Student: The target is a lipoyl-binding domain-containing protein.

Target sequence: MKKQYDFKNDRFYNSNHLWMEKDESGKVTVGMDELGLDSLGELAYLTLPGVGTPVEMGKPMGSMEAAKMTGELCAPVSGIVIEKNDAVLQNPLLVNEEPYDKGWLVKIKPTNWEEESVSMVSGDNLAPWIEAEIERFETKGILD

Starting minibinder: ELKFDPSMSDEEQRKLLKEAYRRYRRRMKEAKSKGLSVKEILKEHFSLLRQMGKSPFYKNFFQ

Structure prediction before any mutation:
């Protein structure tokens, strides 16, 4: 059975399956993609860094408890948190229900975007990367 | 009753995780259909996951 996931072509992704959408002002909105969420299951508890918190790419910035997995939420870019989504703190399932819209997590003012975005996946690289990631997760037995 | 034992093999832990998730899904579906609280279901399920999270199997499996 072949899983299908919706990925948006207008943003960047990393190996933890966080998406990053940079706006005209340089602000980066961060959320979770559908493949990452399918591997986690339904989110029940979530913590997010407060506004003004400095974060470093690859380091923990919060935590997640989901039906298949608990773990750390690692920052996908270095910068300063300028918004956090109180709606998903009140209702973590919103992340699963609207991962690309209302289910965003934080907004970050990046401090090293040009260097750090080199390792992110976007554009023409996205389709082959998605296929490889689905296979990787299926091999581990994480997906339903 | 689903219980974690640190001496479990990787295969035993894999089976436990699958069974725990299946039980969780069944209990959540039933509670929602009857308008019942899910609080104890979440507490019990995540207590088990946190116990398993101390195991090398759990970390290697999800990383």
């Amino acid at each position: 059975m072949k899983k299908q996931y919706d990925f948006k072509n207008d943003r960047f992704y990393n190996s933890n399956h966080l998406w990053m959408e940079k706006d005209e002002s340089g602000k980066v909105t961060v959320g979770m993609d559908e493949l990452g969420l399918d591997s986690l299951g339904e989110l029940a508890y979530l913590t997010l860094p407060g506004v003004g918190t400095p974060v470093e790419m690859g380091k923990p910035m919060g935590s997640m408890e989901a039906a298949k997995m608990t773990g750390e939420l690692c920052a996908p870019v270095s910068g300063i948190v300028i918004e956090k989504n109180d709606a998903v703190l009140q209702n973590p399932l919103l992340v699963n229900e609207e991962p690309y819209d209302k289910g965003w997590l934080v907004k970050i003012k990046p401090t090293n975007w040009e260097e750090e975005s080199v390792s992110m996946v976007s554009g023409d690289n996205l389709a082959p990367w998605i296929e490889a990631e689905i296979e990787r997760f299926e091999t581990k037995g994480i997906l339903d | 009753e689903l219980k974690f034992d640190p001496s479990m093999s990787d295969e035993e832990q894999r089976k436990l995780l699958k069974e725990a998730y299946r039980r969780y899904r069944r209990r959540m579906k039933e509670a929602k259909s009857k308008g019942l609280s899910v609080k104890e279901i979440l507490k019990e399920h995540f207590s088990l996951l946190r116990q398993m999270g101390k195991s090398p199997f759990y970390k290697n499996f999800f990383q």

Tutor: All structures and effects discussed here are computed predictions, so real binding may differ.

Student: What happens on changing the binder's leucine 49 to glutamine?

Tutor: Leu49, in helix 2, rests against the target's Thr70. Predicted binding is weaker than for the starting design. The variant has no reliable modelled position, but a polar amide may suit this spot less well than a hydrophobic side chain.

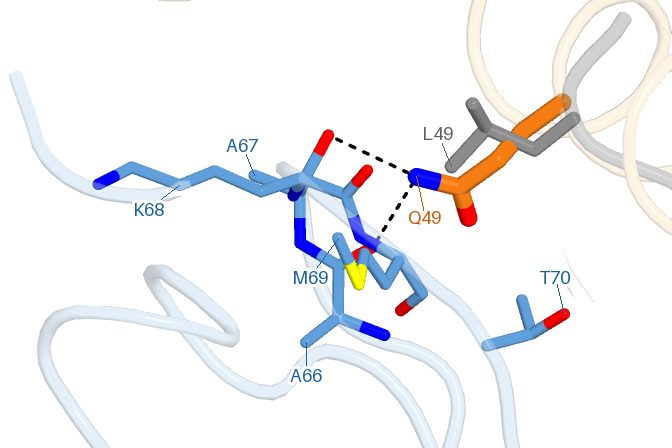
Leucine 49 to glutamine, with the old side chain gray, the new one orange and target residues Ala66 to Thr70 blue. Throughout, dashed lines are the polar contacts of just the one model drawn; a bond that most other predictions lack is treated as absent in the text.

Student: What about phenylalanine 46 to glutamate with phenylalanine 62 to tyrosine?

Tutor: Phe46, in helix 2, covers a target patch including Ala44, Glu65 and Ala66. Phe62, in helix 3, meets the target's Lys68, Met69 and Ile142. The pair is predicted to impair binding greatly. Its placement is uncertain; repulsion from the target's Glu65 is plausible, though either mutation could be responsible.

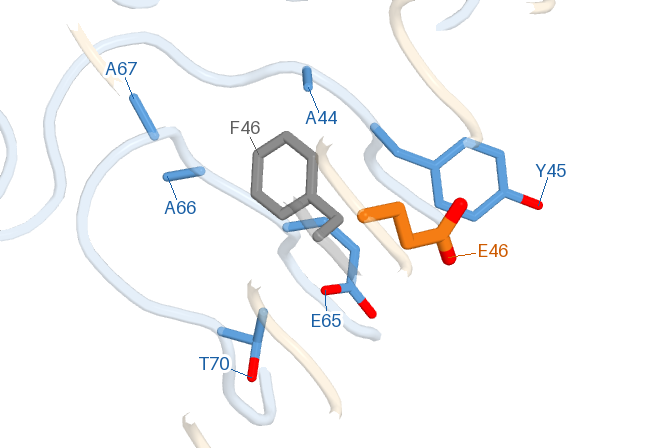
Phenylalanine 46 to glutamate, near the target's Ala44, Glu65 and Ala66.

Student: And tyrosine 21 to arginine with arginine 27 to lysine?

Tutor: Both sit in helix 1, where Tyr21 lies against the target's loop residues Ala67 and Lys68, and Arg27 makes no lasting contact. Predicted binding is weaker. No dependable structure emerges, but trading a ring for a positive charge beside that lysine may be costly.

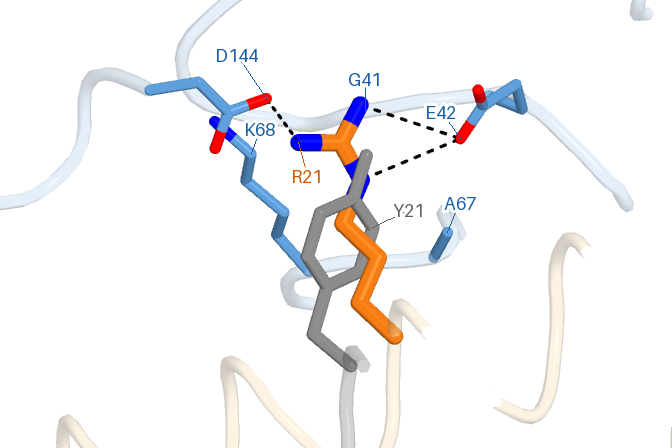
Tyrosine 21 to arginine, near the target's Glu42, Ala67 and Lys68.

Student: How does arginine 50 to valine with tyrosine 58 to valine fare?

Tutor: Arg50, in helix 2, forms a salt bridge with the target's Glu65. Tyr58, in helix 3, touches the target's Met69 and hydrogen-bonds to its Thr70 backbone. This variant is predicted to impair binding. Its contacts are unclear, although valine can supply neither polar interaction.

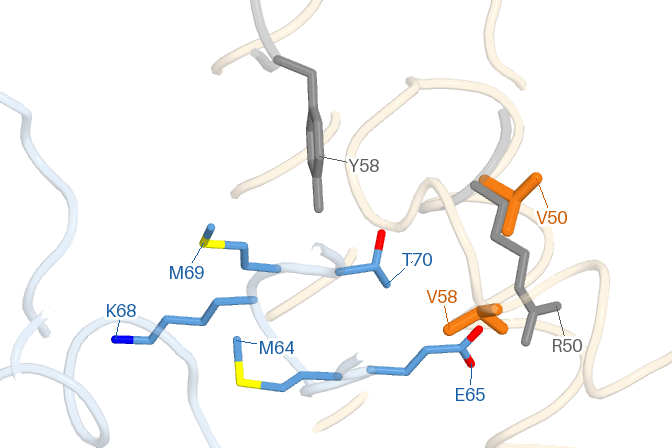
Arginine 50 to valine and tyrosine 58 to valine, overlaid on the earlier pose near the target's Glu65, Met69 and Thr70.

Student: Suppose we change phenylalanine 46 to tyrosine and tyrosine 58 to serine?

Tutor: The original rings lie on the target's strands, at Ala44 and Met69 respectively. Predicted binding weakens. One position gains a hydroxyl and the other loses its ring, and without a trustworthy structure the cause stays open.

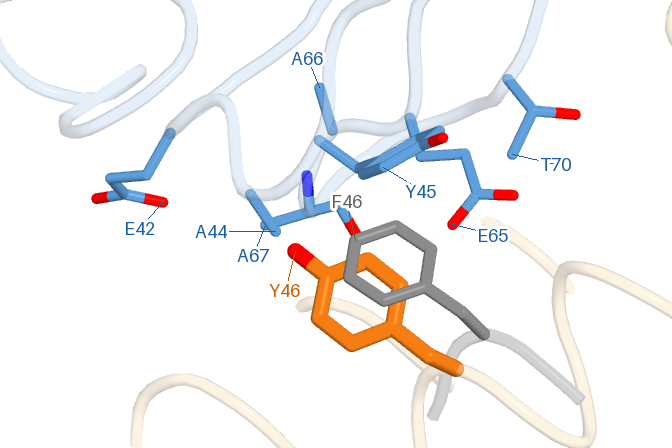
Phenylalanine 46 to tyrosine, near the target's Ala44, Tyr45 and Glu65.

Student: What of arginine 25 to tyrosine with leucine 49 to tyrosine?

Tutor: Arg25, in helix 1, forms salt bridges with the target's Glu42 and Asp144, while Leu49 touches its Thr70. Predicted binding is much weaker. The arrangement is unresolved, but lost charge pairing and crowding at position 49 could both contribute.

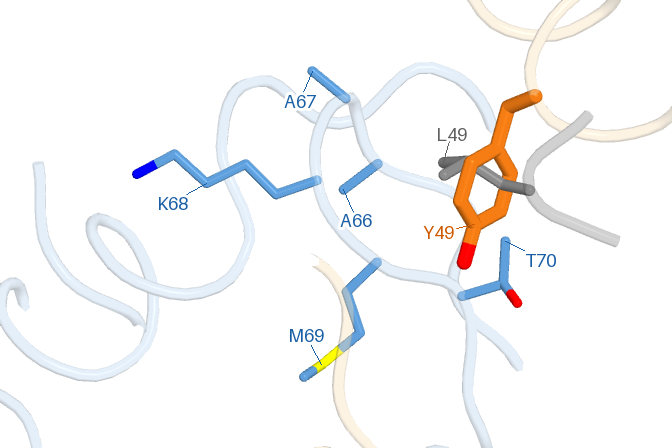
Leucine 49 to tyrosine, beside target residues Ala66 to Thr70.

Student: And phenylalanine 46 to lysine with tyrosine 58 to asparagine?

Tutor: These again replace the rings over the target's Ala44 and Met69. Together they are predicted to impair binding severely. The binder cannot be placed reliably, but burying a charge against small nonpolar residues is generally expensive.

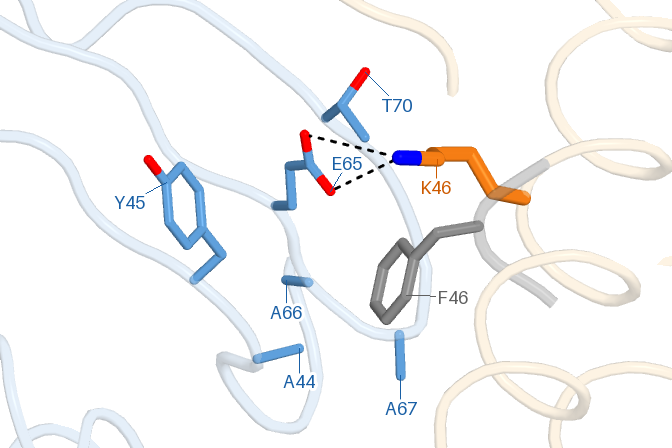
Phenylalanine 46 to lysine, near the target's Ala44, Glu65 and Ala66.

Student: What does tyrosine 58 to asparagine do alone?

Tutor: It removes the side chain touching the target's Met69 and Thr70. Predicted binding is about unchanged, so the starting design remains the running best. Asn58 makes no lasting contact, but the binder shifts, bringing Phe61 onto the target's Met69 and Phe62 onto its Asn16 and Gly36, which may compensate. This points to Lys46 as the previous variant's main problem.

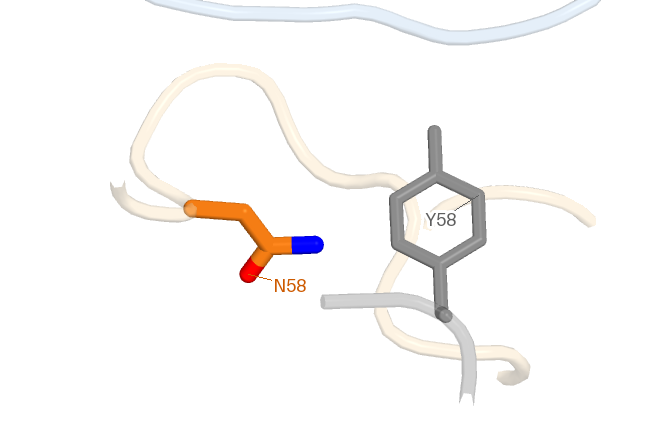
Tyrosine 58 to asparagine, with the old binder overlaid on the new pose.

Student: How about tyrosine 24 to histidine with tyrosine 58 to phenylalanine?

Tutor: Tyr24, in helix 1, leans on the target's Ala67, and Tyr58 bonds to its Thr70 backbone. Here predicted binding is weaker. The geometry is uncertain, but since position 58 tolerates asparagine, poorer packing by the smaller His24 is a reasonable suspicion.

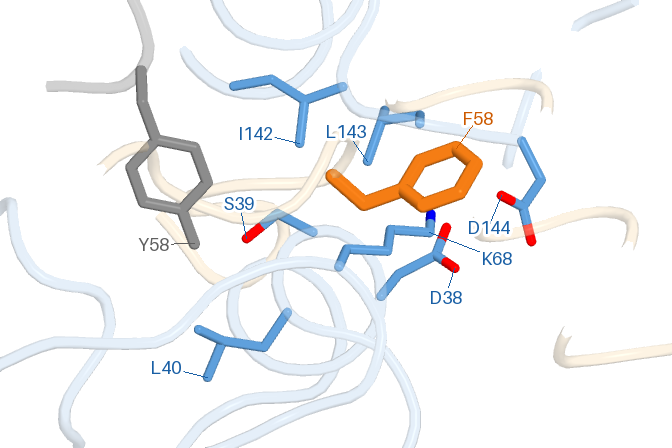
Tyrosine 58 to phenylalanine, overlaid on the earlier pose with the target's Leu40, Lys68 and Ile142.

Student: And tyrosine 21 to arginine with phenylalanine 61 to tryptophan?

Tutor: Tyr21 touches the target's Ala67 and Lys68, while Phe61, in helix 3, meets its Lys140, Gly141 and Ile142. Predicted binding is far weaker. No clear pose results, but the loss exceeds that of the earlier Arg21 variant, suggesting that tryptophan's bulk adds harm.

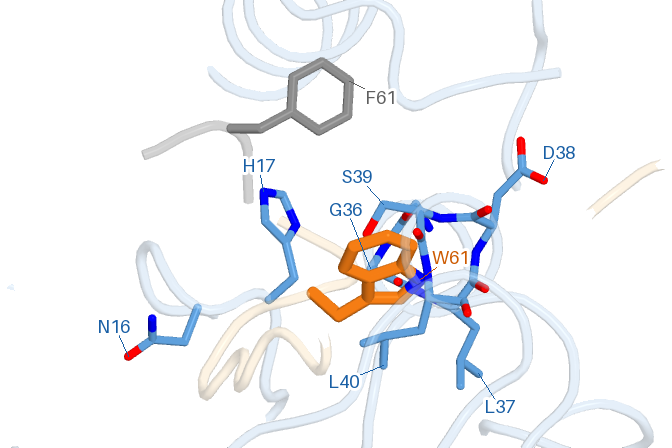
Phenylalanine 61 to tryptophan, overlaid on the earlier pose with the target's Asn16, His17 and Leu35 to Leu40.

Student: What follows from arginine 25 to asparagine with phenylalanine 46 to methionine?

Tutor: Arg25 pairs with the target's Glu42 and Asp144, and Phe46 covers its Ala44 patch. Predicted binding stays about level, and neither mutation is kept. Asn25 loses contact, while Met46 still covers the target's Ala44, Glu65 and Ala66, apparently an adequate hydrophobic substitute. The binder also shifts, bringing its Tyr24 and Met28 to the target's Glu42, perhaps offsetting the lost salt bridges.

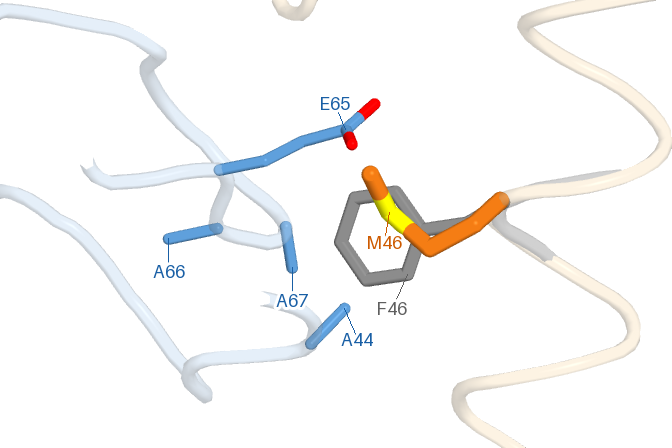
Phenylalanine 46 to methionine near the target's Ala44, Glu65 and Ala66, with the old binder overlaid on the new pose.

Student: What about phenylalanine 61 to leucine?

Tutor: Phe61 lies against target residues Lys140 to Ile142, where a helix gives way to a loop. Predicted binding is much stronger, making this the running best. Leu61 still touches the target's Lys140 and Ile142, and the binder's Gln63 gains a backbone hydrogen bond to the target's Arg136. A smaller hydrophobic side chain probably lets the binder's end settle more comfortably.

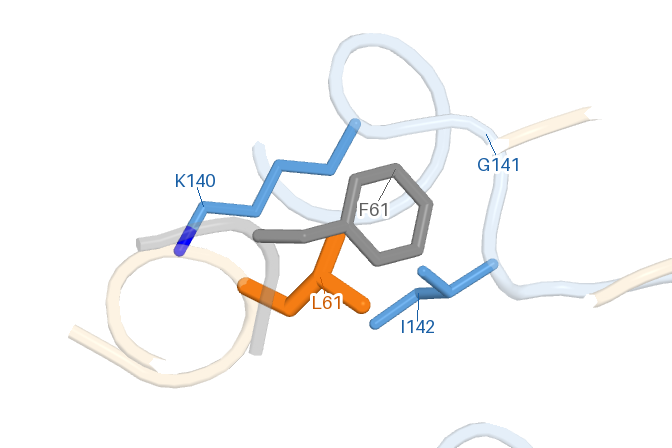
Phenylalanine 61 to leucine, beside the target's Lys140, Gly141 and Ile142.

Student: With Leu61 in place, what do lysine 18 to arginine and tyrosine 24 to methionine do?

Tutor: Lys18, in helix 1, only grazes the target's Gly141 and Asp144, and Tyr24 rests on its Ala67. They are predicted to impair binding sharply. Arg18 bonds to the target's Gly141 backbone and Met24 touches its Glu42 and Ala67, but the binder shifts, and its Arg14 and Gln63 lose hydrogen bonds to the target's Lys140. Those losses may outweigh the gains.

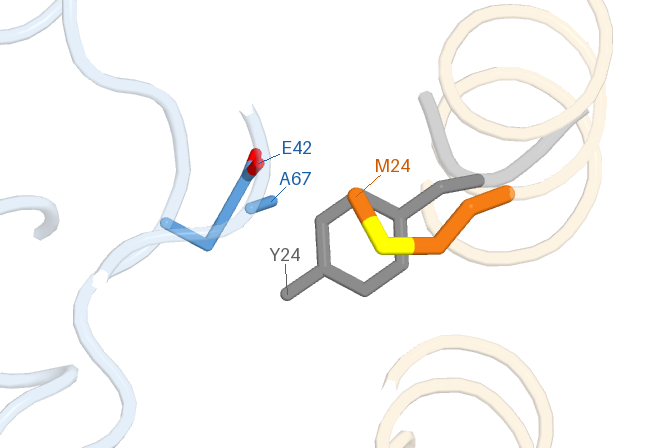
Tyrosine 24 to methionine near the target's Glu42 and Ala67, with the old binder overlaid on the new pose.

Student: And arginine 14 to lysine with arginine 50 to glutamate?

Tutor: Arg14, in helix 1, bonds to the target's Lys140 backbone, while Arg50 now only brushes its Glu65. Predicted binding hardly changes, so the running best stands. Lys14 preserves the bond, Glu50 makes no lasting contact, and the binder's Asn60 loses a backbone bond to the target's Lys140. Arg50 seems dispensable here.

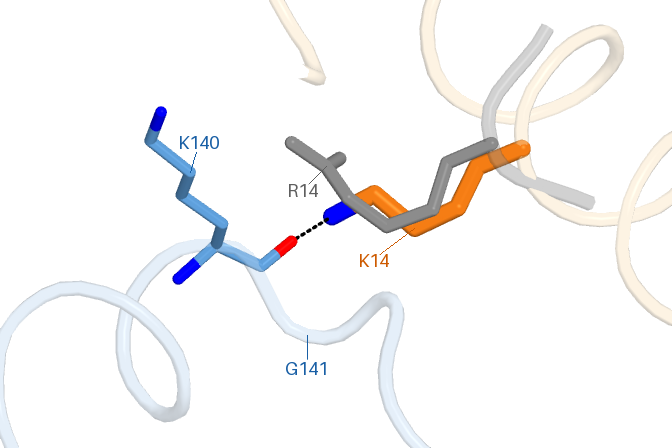
Arginine 14 to lysine, beside the target's Lys140 and Gly141.

Student: How does phenylalanine 46 to tyrosine with leucine 61 to glutamate fare?

Tutor: Phe46 covers the target's Ala44 patch, and Leu61 meets its Lys140 and Ile142. Predicted binding becomes much weaker. The new contacts are uncertain, but both mutations add polarity where hydrophobic packing appears useful.

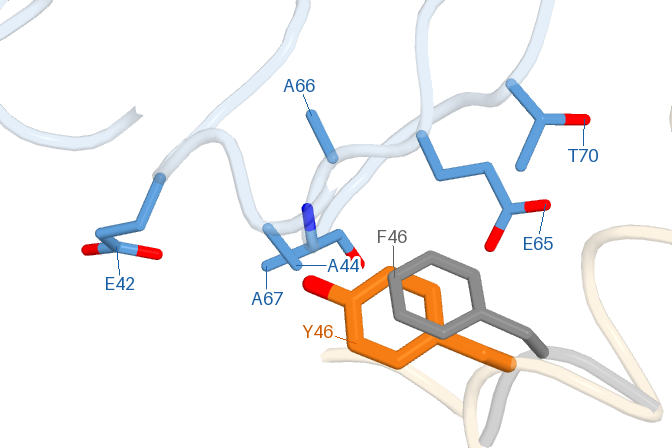
Phenylalanine 46 to tyrosine, near the target's Ala44, Glu65 and Ala66.

Student: What of arginine 25 to lysine with asparagine 60 to glutamate?

Tutor: In the running best, Arg25 scarcely reaches the target's Glu42, and Asn60, in helix 3, makes a backbone bond to its Lys140. The pair is predicted to improve binding and is carried forward. Lys25 lies against that glutamate and forms a salt bridge, while Glu60 only skims the target's Lys140. The bridge may explain the gain, though neither mutation appears alone.

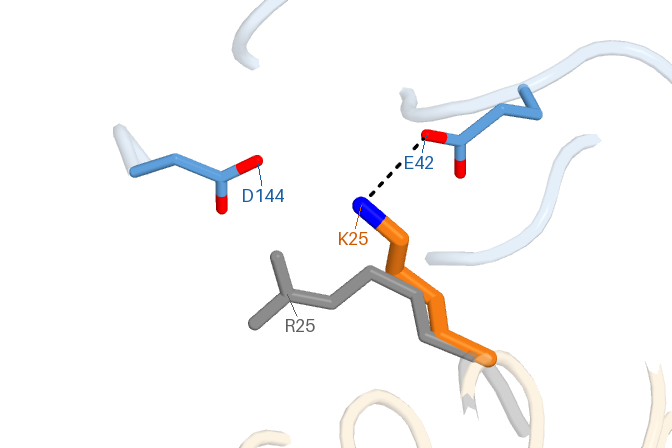
Arginine 25 to lysine, near the target's Glu42 and Asp144.

Student: And leucine 61 to tryptophan?

Tutor: Leu61 nestles against the target's Lys140 and Ile142, with a backbone bond to the former. Predicted binding is far weaker. Trp61 retains only the isoleucine contact, and the binder's Arg14, Tyr58 and Phe62 also lose interactions. The large ring probably pushes its surroundings apart.

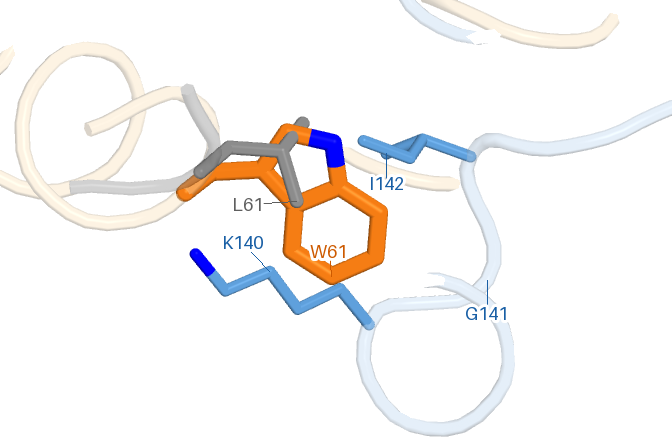
Leucine 61 to tryptophan, beside the target's Lys140, Gly141 and Ile142.

Student: Suppose we change histidine 45 to leucine and tyrosine 58 to tryptophan?

Tutor: Both hydrogen-bond to the target's backbone, His45 from helix 2 at Ala67, and Tyr58 at Lys68 and Thr70. This variant is predicted to impair binding greatly. Its pose is unsettled, but leucine's side chain cannot hydrogen-bond, and tryptophan may fit poorly.

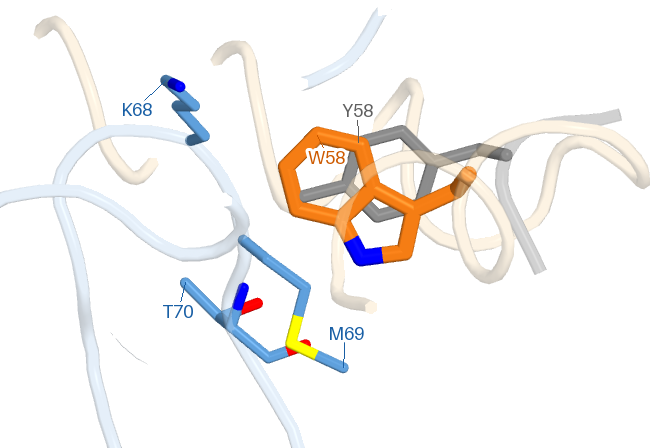
Tyrosine 58 to tryptophan, overlaid on the earlier pose near the target's Lys68, Met69 and Thr70.

Student: What about arginine 14 to leucine with glycine 53 to serine?

Tutor: Arg14 bonds to the target's Lys140 backbone, while Gly53, in helix 2, has no regular partner. Predicted binding is stronger, and both mutations join the running best. Leu14 grazes the target's Lys140 and Gly141, and Ser53 its Thr70. The binder's Lys18 gains a bond to the target's Gly141 backbone, while Phe46 leaves the target's Thr70. These contacts do not clearly explain the gain, though replacing glycine may steady the helix.

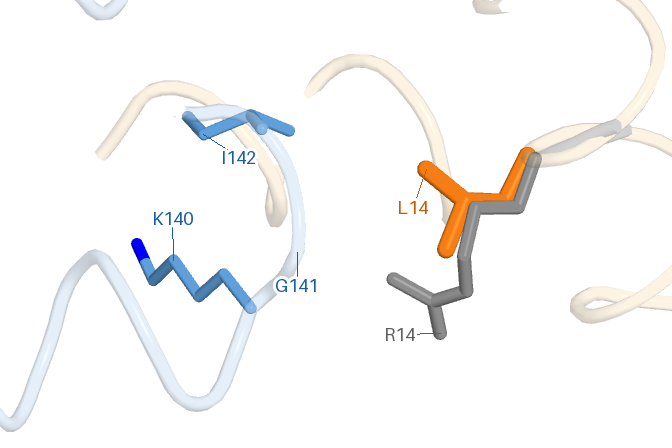
Arginine 14 to leucine, beside the target's Lys140, Gly141 and Ile142.

Student: Which design is best overall?

Tutor: The one carrying Leu14, Lys25, Ser53, Glu60 and Leu61. Its predicted binding is much stronger than the starting design's, and its interface is modelled with confidence.

Final sequence: ELKFDPSMSDEEQLKLLKEAYRRYKRRMKEAKSKGLSVKEILKEHFSLLRQMSKSPFYKELFQ

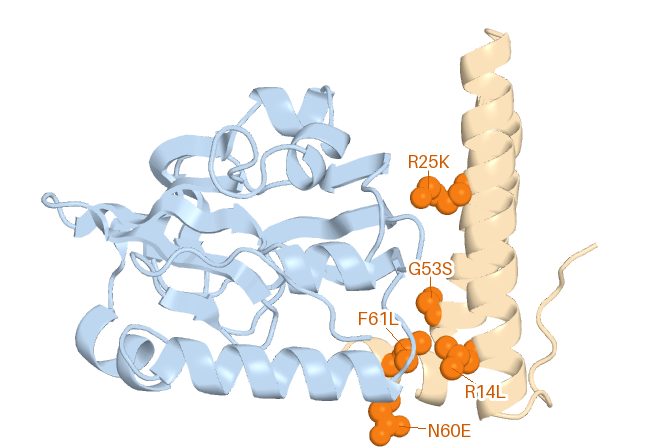
The final complex, with the target pale blue, the binder pale orange and the mutated side chains as orange spheres.

Student: So what does this target want from a binder?

Tutor: The predictions favor hydrophobic side chains at two sites. Against the target's Lys140 and Ile142, binder position 61 does much better with leucine than with phenylalanine or tryptophan. Over the target's Ala44, Glu65 and Ala66, position 46 suits phenylalanine, and possibly methionine.

Around target residues Ala67 to Thr70, they favor keeping the binder's Tyr21, Tyr24, Leu49 and Phe62 for packing, with His45 and the more replaceable Tyr58 bonding to the backbone. The binder's Lys25 pairs with the target's Glu42, and its final residues make backbone bonds to the target's Arg136 and Lys140.

They disfavor tryptophan at 61 and glutamine at 49. On the less certain evidence of paired mutations, they also argue against charge or tyrosine at 46, glutamate at 61, and removing the tyrosines at 21 and 24.